Changes to an antibody Fv directed at a rhodanese domain-containing protein

The target is a rhodanese domain-containing protein from Erysipelotrichaceae: MQKQKFDTDQKVELARKNGIDLIDVRDQEEYEKEHIPGAINIRWTEIQNHEVKPGSYLYCNSGRKSEIARQTLAKKNIQTENIGGVHFYSGKLTNESNH

The starting Fv, its heavy and light chains each numbered sequentially, is: VH: EVQLQQSGPELVKPGASVKMSCKASGYTFTRSEIHWVKQKPGQGLEWIGYIYTSSGSTKYNEKFKGKATLTSDKSSSTAYMELSSLTSEDSAVYYCARENPYQYWGQGTLVTVSA VL: DIVMTQSPATLSVTPGDRVSLSCRASQSILKILHWYRQKSHESPRLLIKYATESVSGIPSRFSGSGSGSDFTLSINSVEPEDVGVYYCQNGYQEPDTFGSGTKLEIK

Co-folded model of the target and the binder:
Amino acid sequence: MQKQKFDTDQKVELARKNGIDLIDVRDQEEYEKEHIPGAINIRWTEIQNHEVKPGSYLYCNSGRKSEIARQTLAKKNIQTENIGGVHFYSGKLTNESNH
Amino acid sequence: EVQLQQSGPELVKPGASVKMSCKASGYTFTRSEIHWVKQKPGQGLEWIGYIYTSSGSTKYNEKFKGKATLTSDKSSSTAYMELSSLTSEDSAVYYCARENPYQYWGQGTLVTVSA
Amino acid sequence: DIVMTQSPATLSVTPGDRVSLSCRASQSILKILHWYRQKSHESPRLLIKYATESVSGIPSRFSGSGSGSDFTLSINSVEPEDVGVYYCQNGYQEPDTFGSGTKLEIK
């Protein structure tokens, strides 16, 4: 059995328990159709223009765009964690906006 | 044991269309990206685009807009690519691959466009 | 589109040689670069992801280095099974683009 690269389920649970920001870095259209409950949307191409808390968790579909976002923020000395994506998430997705 | 099984080779005439399949097994098909890549004989690799299997959202390389159409069927865990208005420039092997970076590839579908 | 330039086009080596394959991007792609090998009549196989990260099931003789726009794939002791074409891939910006490849041959 091939080992998964990410443990997105565990990280989402940790974010909820510890109040860690959960950021969906996909396009707004993808986020609005379905996303992990509690996530806010900041597109990976715009991430450098937003105030992102150090230690925030980033995800996309599979981890690719969130790795781009992580490296972009790292160049600004903002450390974040790529937690993978909805592909690795077994919970229910929502289409409700988080405020 | 992730597998992507592609449909068999196609010999088609110029101007026709062809639709090929990529059947996934060994993982959860939904919530994933299926990418398509073209390789002409003896040449390099060209990204065509992807489909996100939950929403059906697609992204295309501009070079393939109007040429390729990507769809999927959740119930059969199968992604499809249709190529239209075929010319000899469309003769190639077409791969499907799961996710980027592409760890899992189908075996390829050979399309030969011949008068 | 990000242009990926690979060199050399062909590399002829003796088993046991240490070799380096070059890949240059037309703009910075951070470390979002992936390496593949394609053997004759086979699908490509991922060797290195994110410039330097190993891939499960790939021999440890393969390693990657670089960031920004200059990247290297190294094979520290070439084996006969390493014959094939090696491609680098921009994963940073769509469209995904591949280099034209480096063909590795055994003398």

All structures and binding outcomes here are predictions from modeled complexes, not measurements.

The first candidate changes Y to D at heavy position 102, in CDR-H3, where the tyrosine has no lasting contact with the target. The prediction: essentially no change in binding. The aspartate grazes target Q2 and the Fv shifts. Heavy P101 meets target F88 and light D96 pairs with target R64, while heavy R31 loses target V86, H87 and G91. Gains and losses may cancel, and the starting design remains the reference.

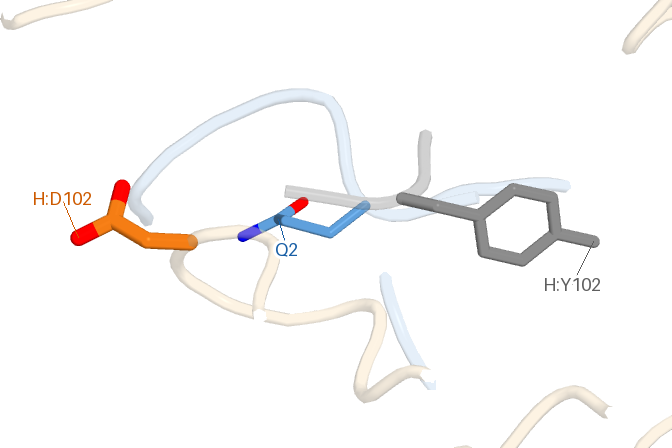
Heavy Y to D at position 102 near target Q2, with the earlier binder laid onto the new pose, the old side chain gray, the new one orange and the target blue. Each close-up shows one of several predicted models, with close polar atoms joined by dashes; the text counts only contacts that most of the models share.

The next candidate changes Y to N at light position 50, in CDR-L2, where the ring lightly touches target R64 and E67. This makes for a worse predicted binder and is dropped. The asparagine only brushes target E67 and Q71, and light E53 now lies near target E67. Removing the ring may leave these negative charges unfavorably close.

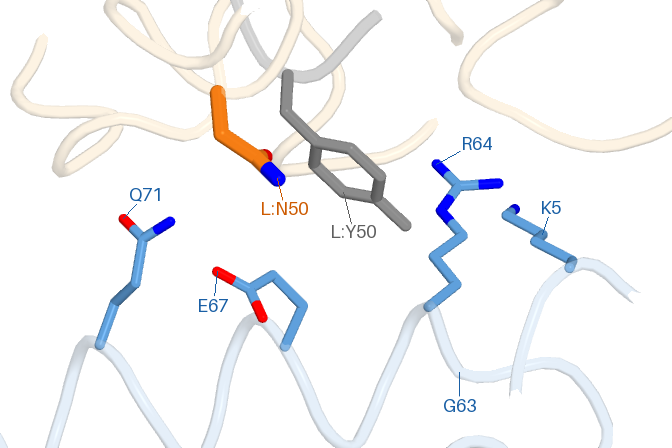
Light Y to N at position 50, with target R64, E67 and Q71 among the surrounding residues.

In CDR-L1, light K31 just reaches target Q71. If K to Q at position 31 is introduced, binding is expected to stay about the same. The new residue has a backbone hydrogen bond to target Q71, which requires no particular side chain. The positive charge seems to matter little, and the reference stands.

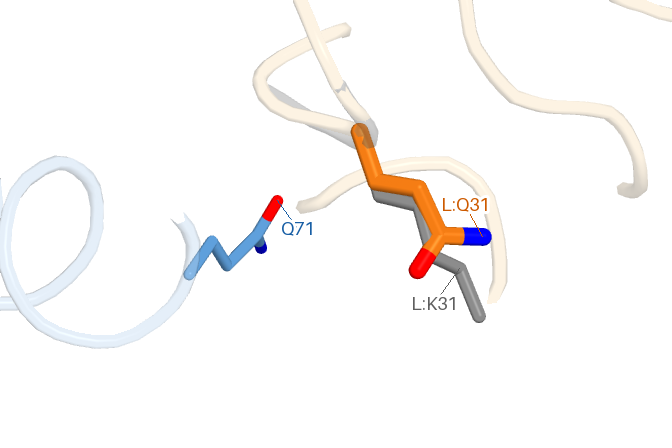
Light K to Q at position 31, beside target Q71.

Light Y92, in CDR-L3, rests against I68 on a target helix. The candidate with Y to A at position 92 is predicted to bind about as well as the reference, which is retained. Alanine scarcely reaches target W44 and I68, but heavy E33 gains a salt bridge to target R64 and light I32 settles against target Q71. These contacts may compensate for the missing ring.

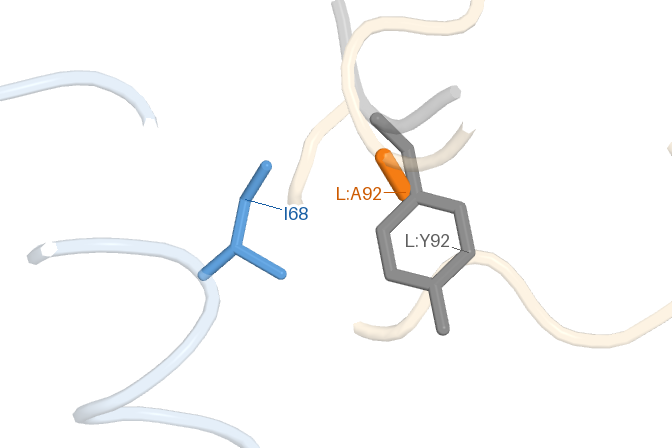
Light Y to A at position 92, beside target I68.

Heavy R31, in CDR-H1, lies against target V86 and L93, has a backbone hydrogen bond to target H87, and hydrogen bonds to the backbone of target Y89 and G91. R to K at position 31: a worse predicted binder. Lysine keeps the charge and the contacts with target V86, H87 and Y89, but loses G91 and L93. Arginine's longer reach and broad, hydrogen-donating tip probably suit this target loop better, and it stays.

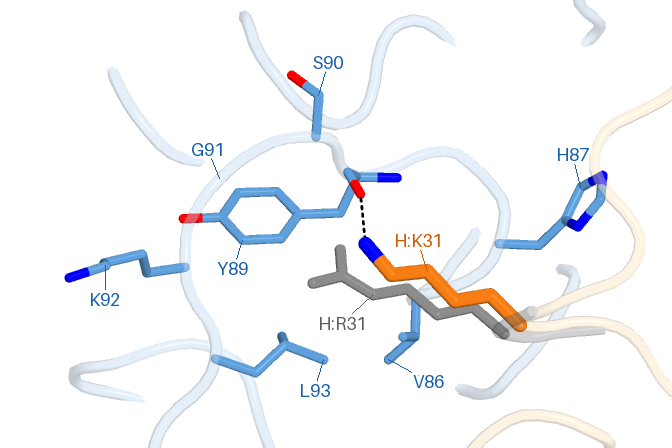
Heavy R to K at position 31, with target residues including V86, H87, Y89, G91 and L93.

Heavy N100, in CDR-H3, presses against target R64. Changing N to G at position 100 makes for a better predicted binder, which becomes the reference. Glycine only skims target S62 and R64, while heavy E33 forms a salt bridge with that arginine and light I32 meets target Q71. Removing the side chain may let target R64 settle into the interface. The same new contacts brought no net gain with alanine at light position 92, however, so keeping that tyrosine, or glycine's backbone freedom, may also matter.

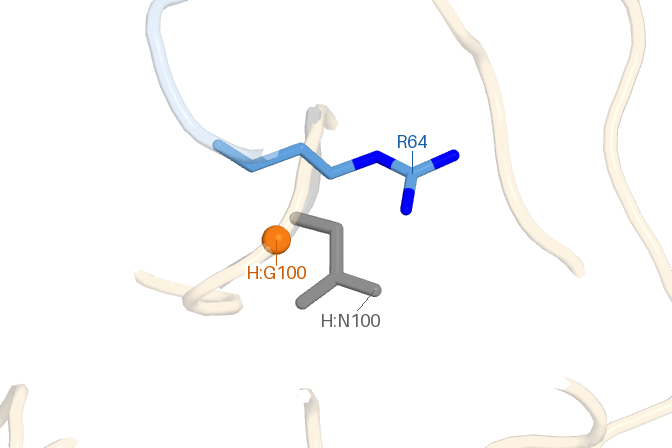
Heavy N to G at position 100, beside target R64.

Heavy T28, in CDR-H1, makes glancing contact with target H87. If T to N at position 28 is introduced, predicted binding stays about the same. Asparagine is just as marginal, as fits a position at the rim of the interface. A hydrogen bond appears between heavy S54 and target E34 without evident benefit, and the change is not kept.

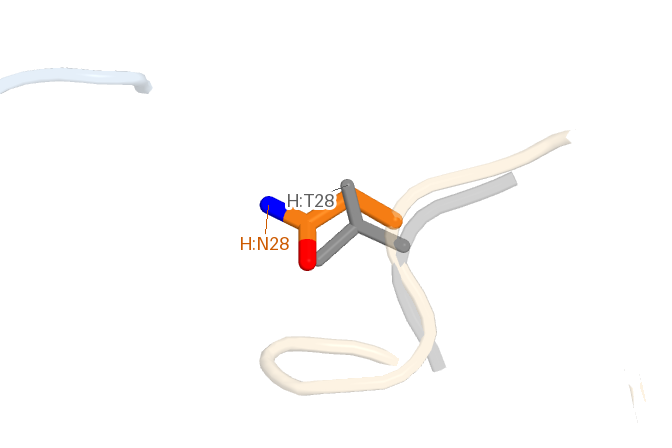
Heavy T to N at position 28, with no target residue near enough to be drawn.

Light E94, in CDR-L3, forms a salt bridge with target R64. The candidate with E to Q at position 94 is computed to bind worse than the reference and is set aside. Glutamine hardly contacts the arginine, which also loses its bridge to heavy E33. New hydrogen bonds, from the light G91 backbone to target R64 and from heavy S54 to target E34, do not make up the loss. Since glutamine is nearly the size of glutamate, charge is the likely requirement.

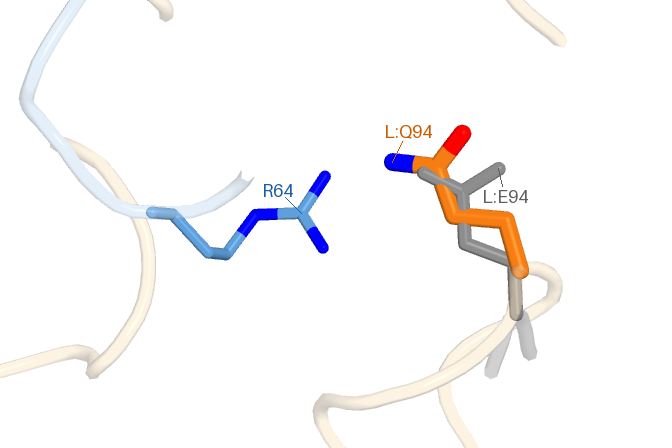
Light E to Q at position 94, beside target R64.

Heavy E33, in CDR-H1, rests on and hydrogen bonds to target N61, besides pairing with target R64. E to D at position 33: weaker predicted binding, so glutamate stays. Aspartate holds target N61 but loses R64, and sits near the like charge of target E30. Light E94 gains a salt bridge to target K65, apparently too little to compensate. The acid seems to need glutamate's extra methylene to reach the arginine.

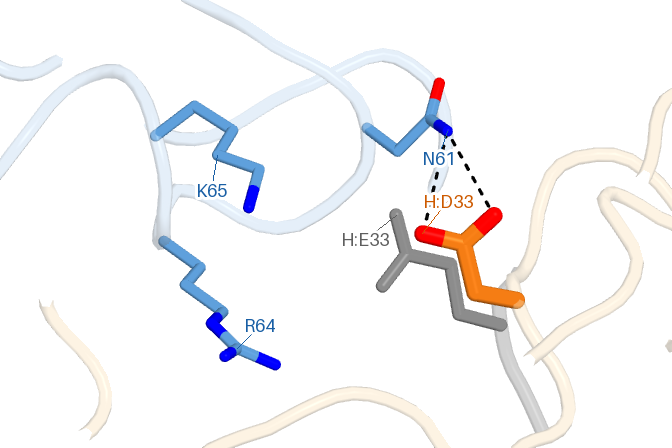
Heavy E to D at position 33, with target N61, R64 and K65.

Heavy E99, in CDR-H3, lies against target S62. Changing E to G at position 99 makes for an essentially unchanged binder in the prediction. Glycine has no persistent target contact, and nothing new forms elsewhere. The contact with target S62 therefore appears to contribute little, and the reference is left as it is.

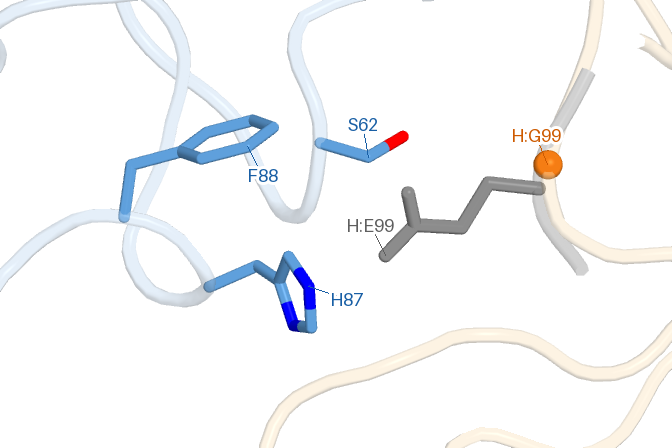
Heavy E to G at position 99, with target S62, H87 and F88.

Light G91, in CDR-L3, is in faint contact with target I68. If G to D at position 91 is introduced, binding is expected to remain much the same, and the change is not adopted. The aspartate does lie against target R64 and form a salt bridge, so the contacts alone do not explain the result. With heavy E33 and light E94 already engaging that arginine, another acid may only repay the cost of shedding its water.

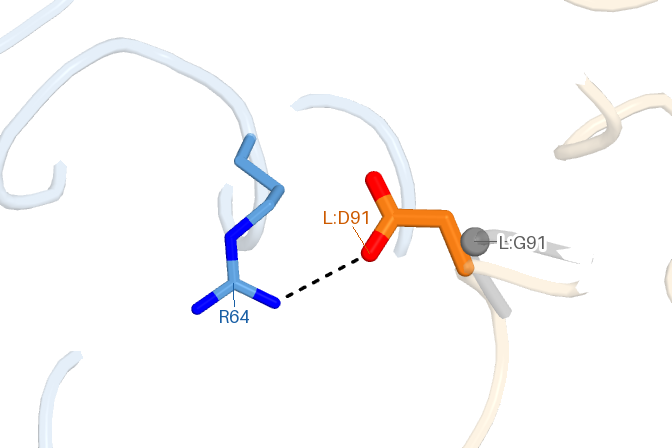
Light G to D at position 91, beside target R64.

Heavy S54, in CDR-H2, only grazes target E34 in the reference. The candidate with S to G at position 54 is predicted to bind better and becomes the new reference, carrying heavy G100 with it. Glycine itself still hardly meets target E34, but neighboring heavy S55 now rests against that residue, and light E94 adds a salt bridge to target K65. The benefit is probably indirect, with glycine letting the loop turn closer to the target.

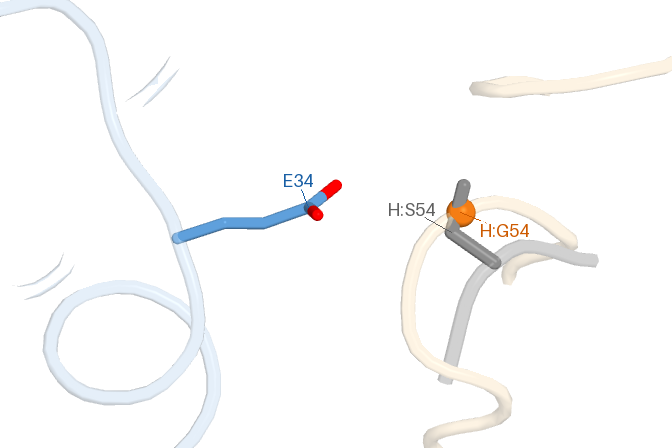
Heavy S to G at position 54, beside target E34.

Light I32, in CDR-L1, sits against I68 and Q71 on the target helix. Changing I to K at position 32 makes for a far worse predicted binder, and isoleucine is retained. The Fv cannot be placed reliably, so no new contacts can be described. Plausibly, lysine spoils a hydrophobic fit and brings positive charge to a helix already bearing target R64, K65 and K75.

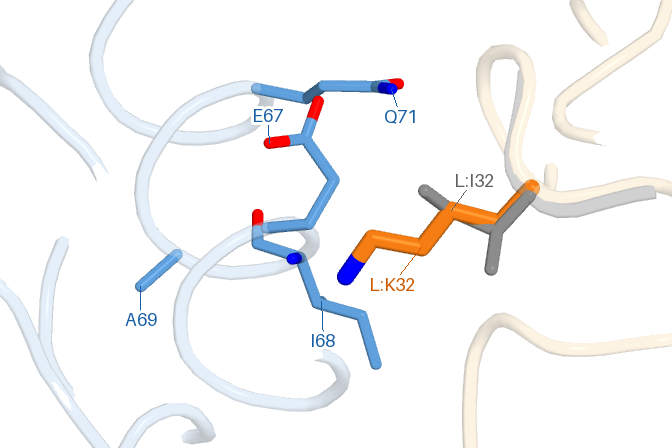
Light I to K at position 32, laid onto the reference pose, with target E67, I68, A69 and Q71.

In the current reference, heavy E99 both touches and hydrogen bonds to target S62. If E to Y at position 99 is introduced, binding is predicted to weaken greatly, and the change is discarded. Tyrosine presses on target S62 and R64, and the Fv shifts. Target H87 trades contacts with heavy Y27 and R31 for heavy E33 and Y52, and heavy R31 also leaves target V86. Because glycine is tolerated here, the ring's bulk is a likelier cause than the loss of the acid.

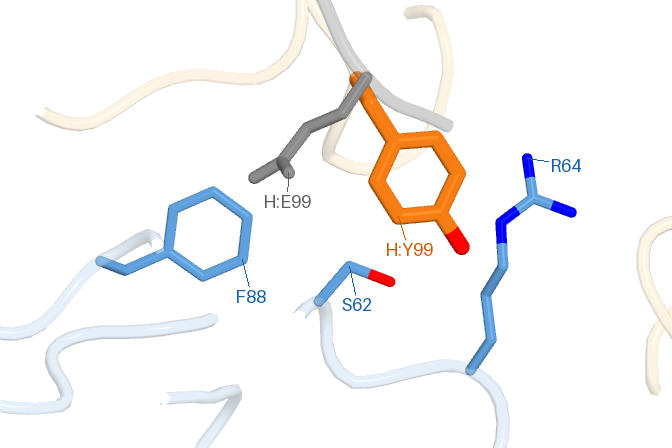
Heavy E to Y at position 99, with the earlier binder laid onto the new pose, near target S62, R64 and F88.

Heavy E33 still engages target N61 and R64, while lying near the like-charged target E30. The candidate with E to T at position 33 is predicted to bind far worse than the reference and is not kept. No dependable pose emerges from which to read contacts. Aspartate gives up length and threonine both length and charge, so the larger loss here suggests that both properties count.

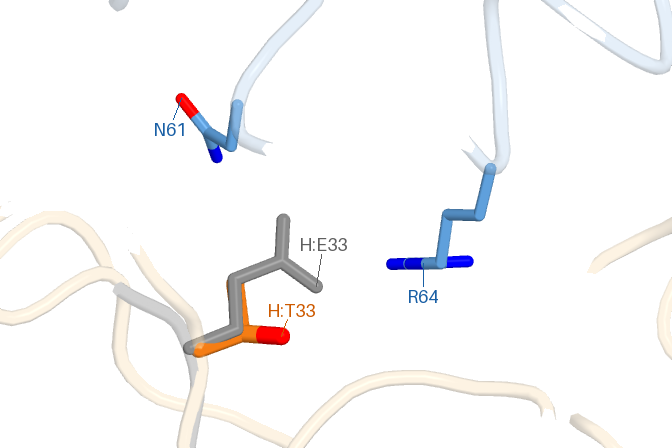
Heavy E to T at position 33, laid onto the reference pose, with target N61 and R64.

The best design overall combines N to G at heavy position 100 with S to G at heavy position 54. It is predicted to bind far better than the start, with moderate confidence in the modeled interface. Its sequence is: VH: EVQLQQSGPELVKPGASVKMSCKASGYTFTRSEIHWVKQKPGQGLEWIGYIYTGSGSTKYNEKFKGKATLTSDKSSSTAYMELSSLTSEDSAVYYCAREGPYQYWGQGTLVTVSA VL: DIVMTQSPATLSVTPGDRVSLSCRASQSILKILHWYRQKSHESPRLLIKYATESVSGIPSRFSGSGSGSDFTLSINSVEPEDVGVYYCQNGYQEPDTFGSGTKLEIK

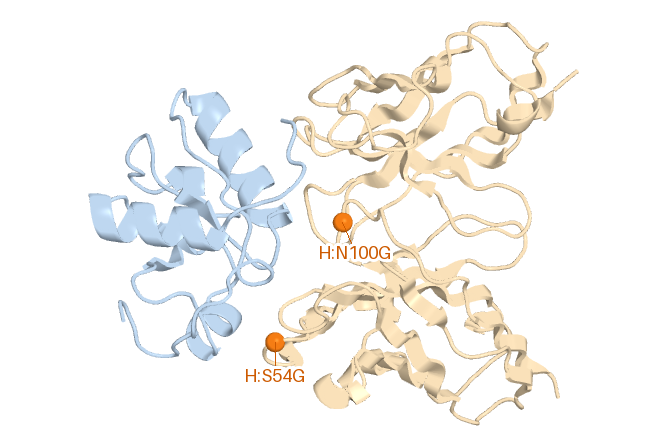
The final complex, with the target pale blue, the binder pale orange and the changed residues as orange spheres.

Against this target, the predictions favor glutamates at heavy 33 and light 94, which between them reach target N61, R64 and K65. They also favor arginine at heavy 31 along the target loop from V86 to L93, a hydrophobic side chain such as isoleucine at light 32 against target I68 and Q71, and tyrosine over asparagine at light 50 near target E67. The predicted gains come from glycines at heavy 54 and 100, which seem to let other residues fit more closely.

Heavy 28 and 102 and light 31, 91 and 92 tolerate the changes tried, and heavy 99 can do without its side chain. The predictions weigh against shortening the acid at heavy 33, neutralizing it or light 94, substituting lysine at heavy 31 or light 32, and placing a bulky ring at heavy 99.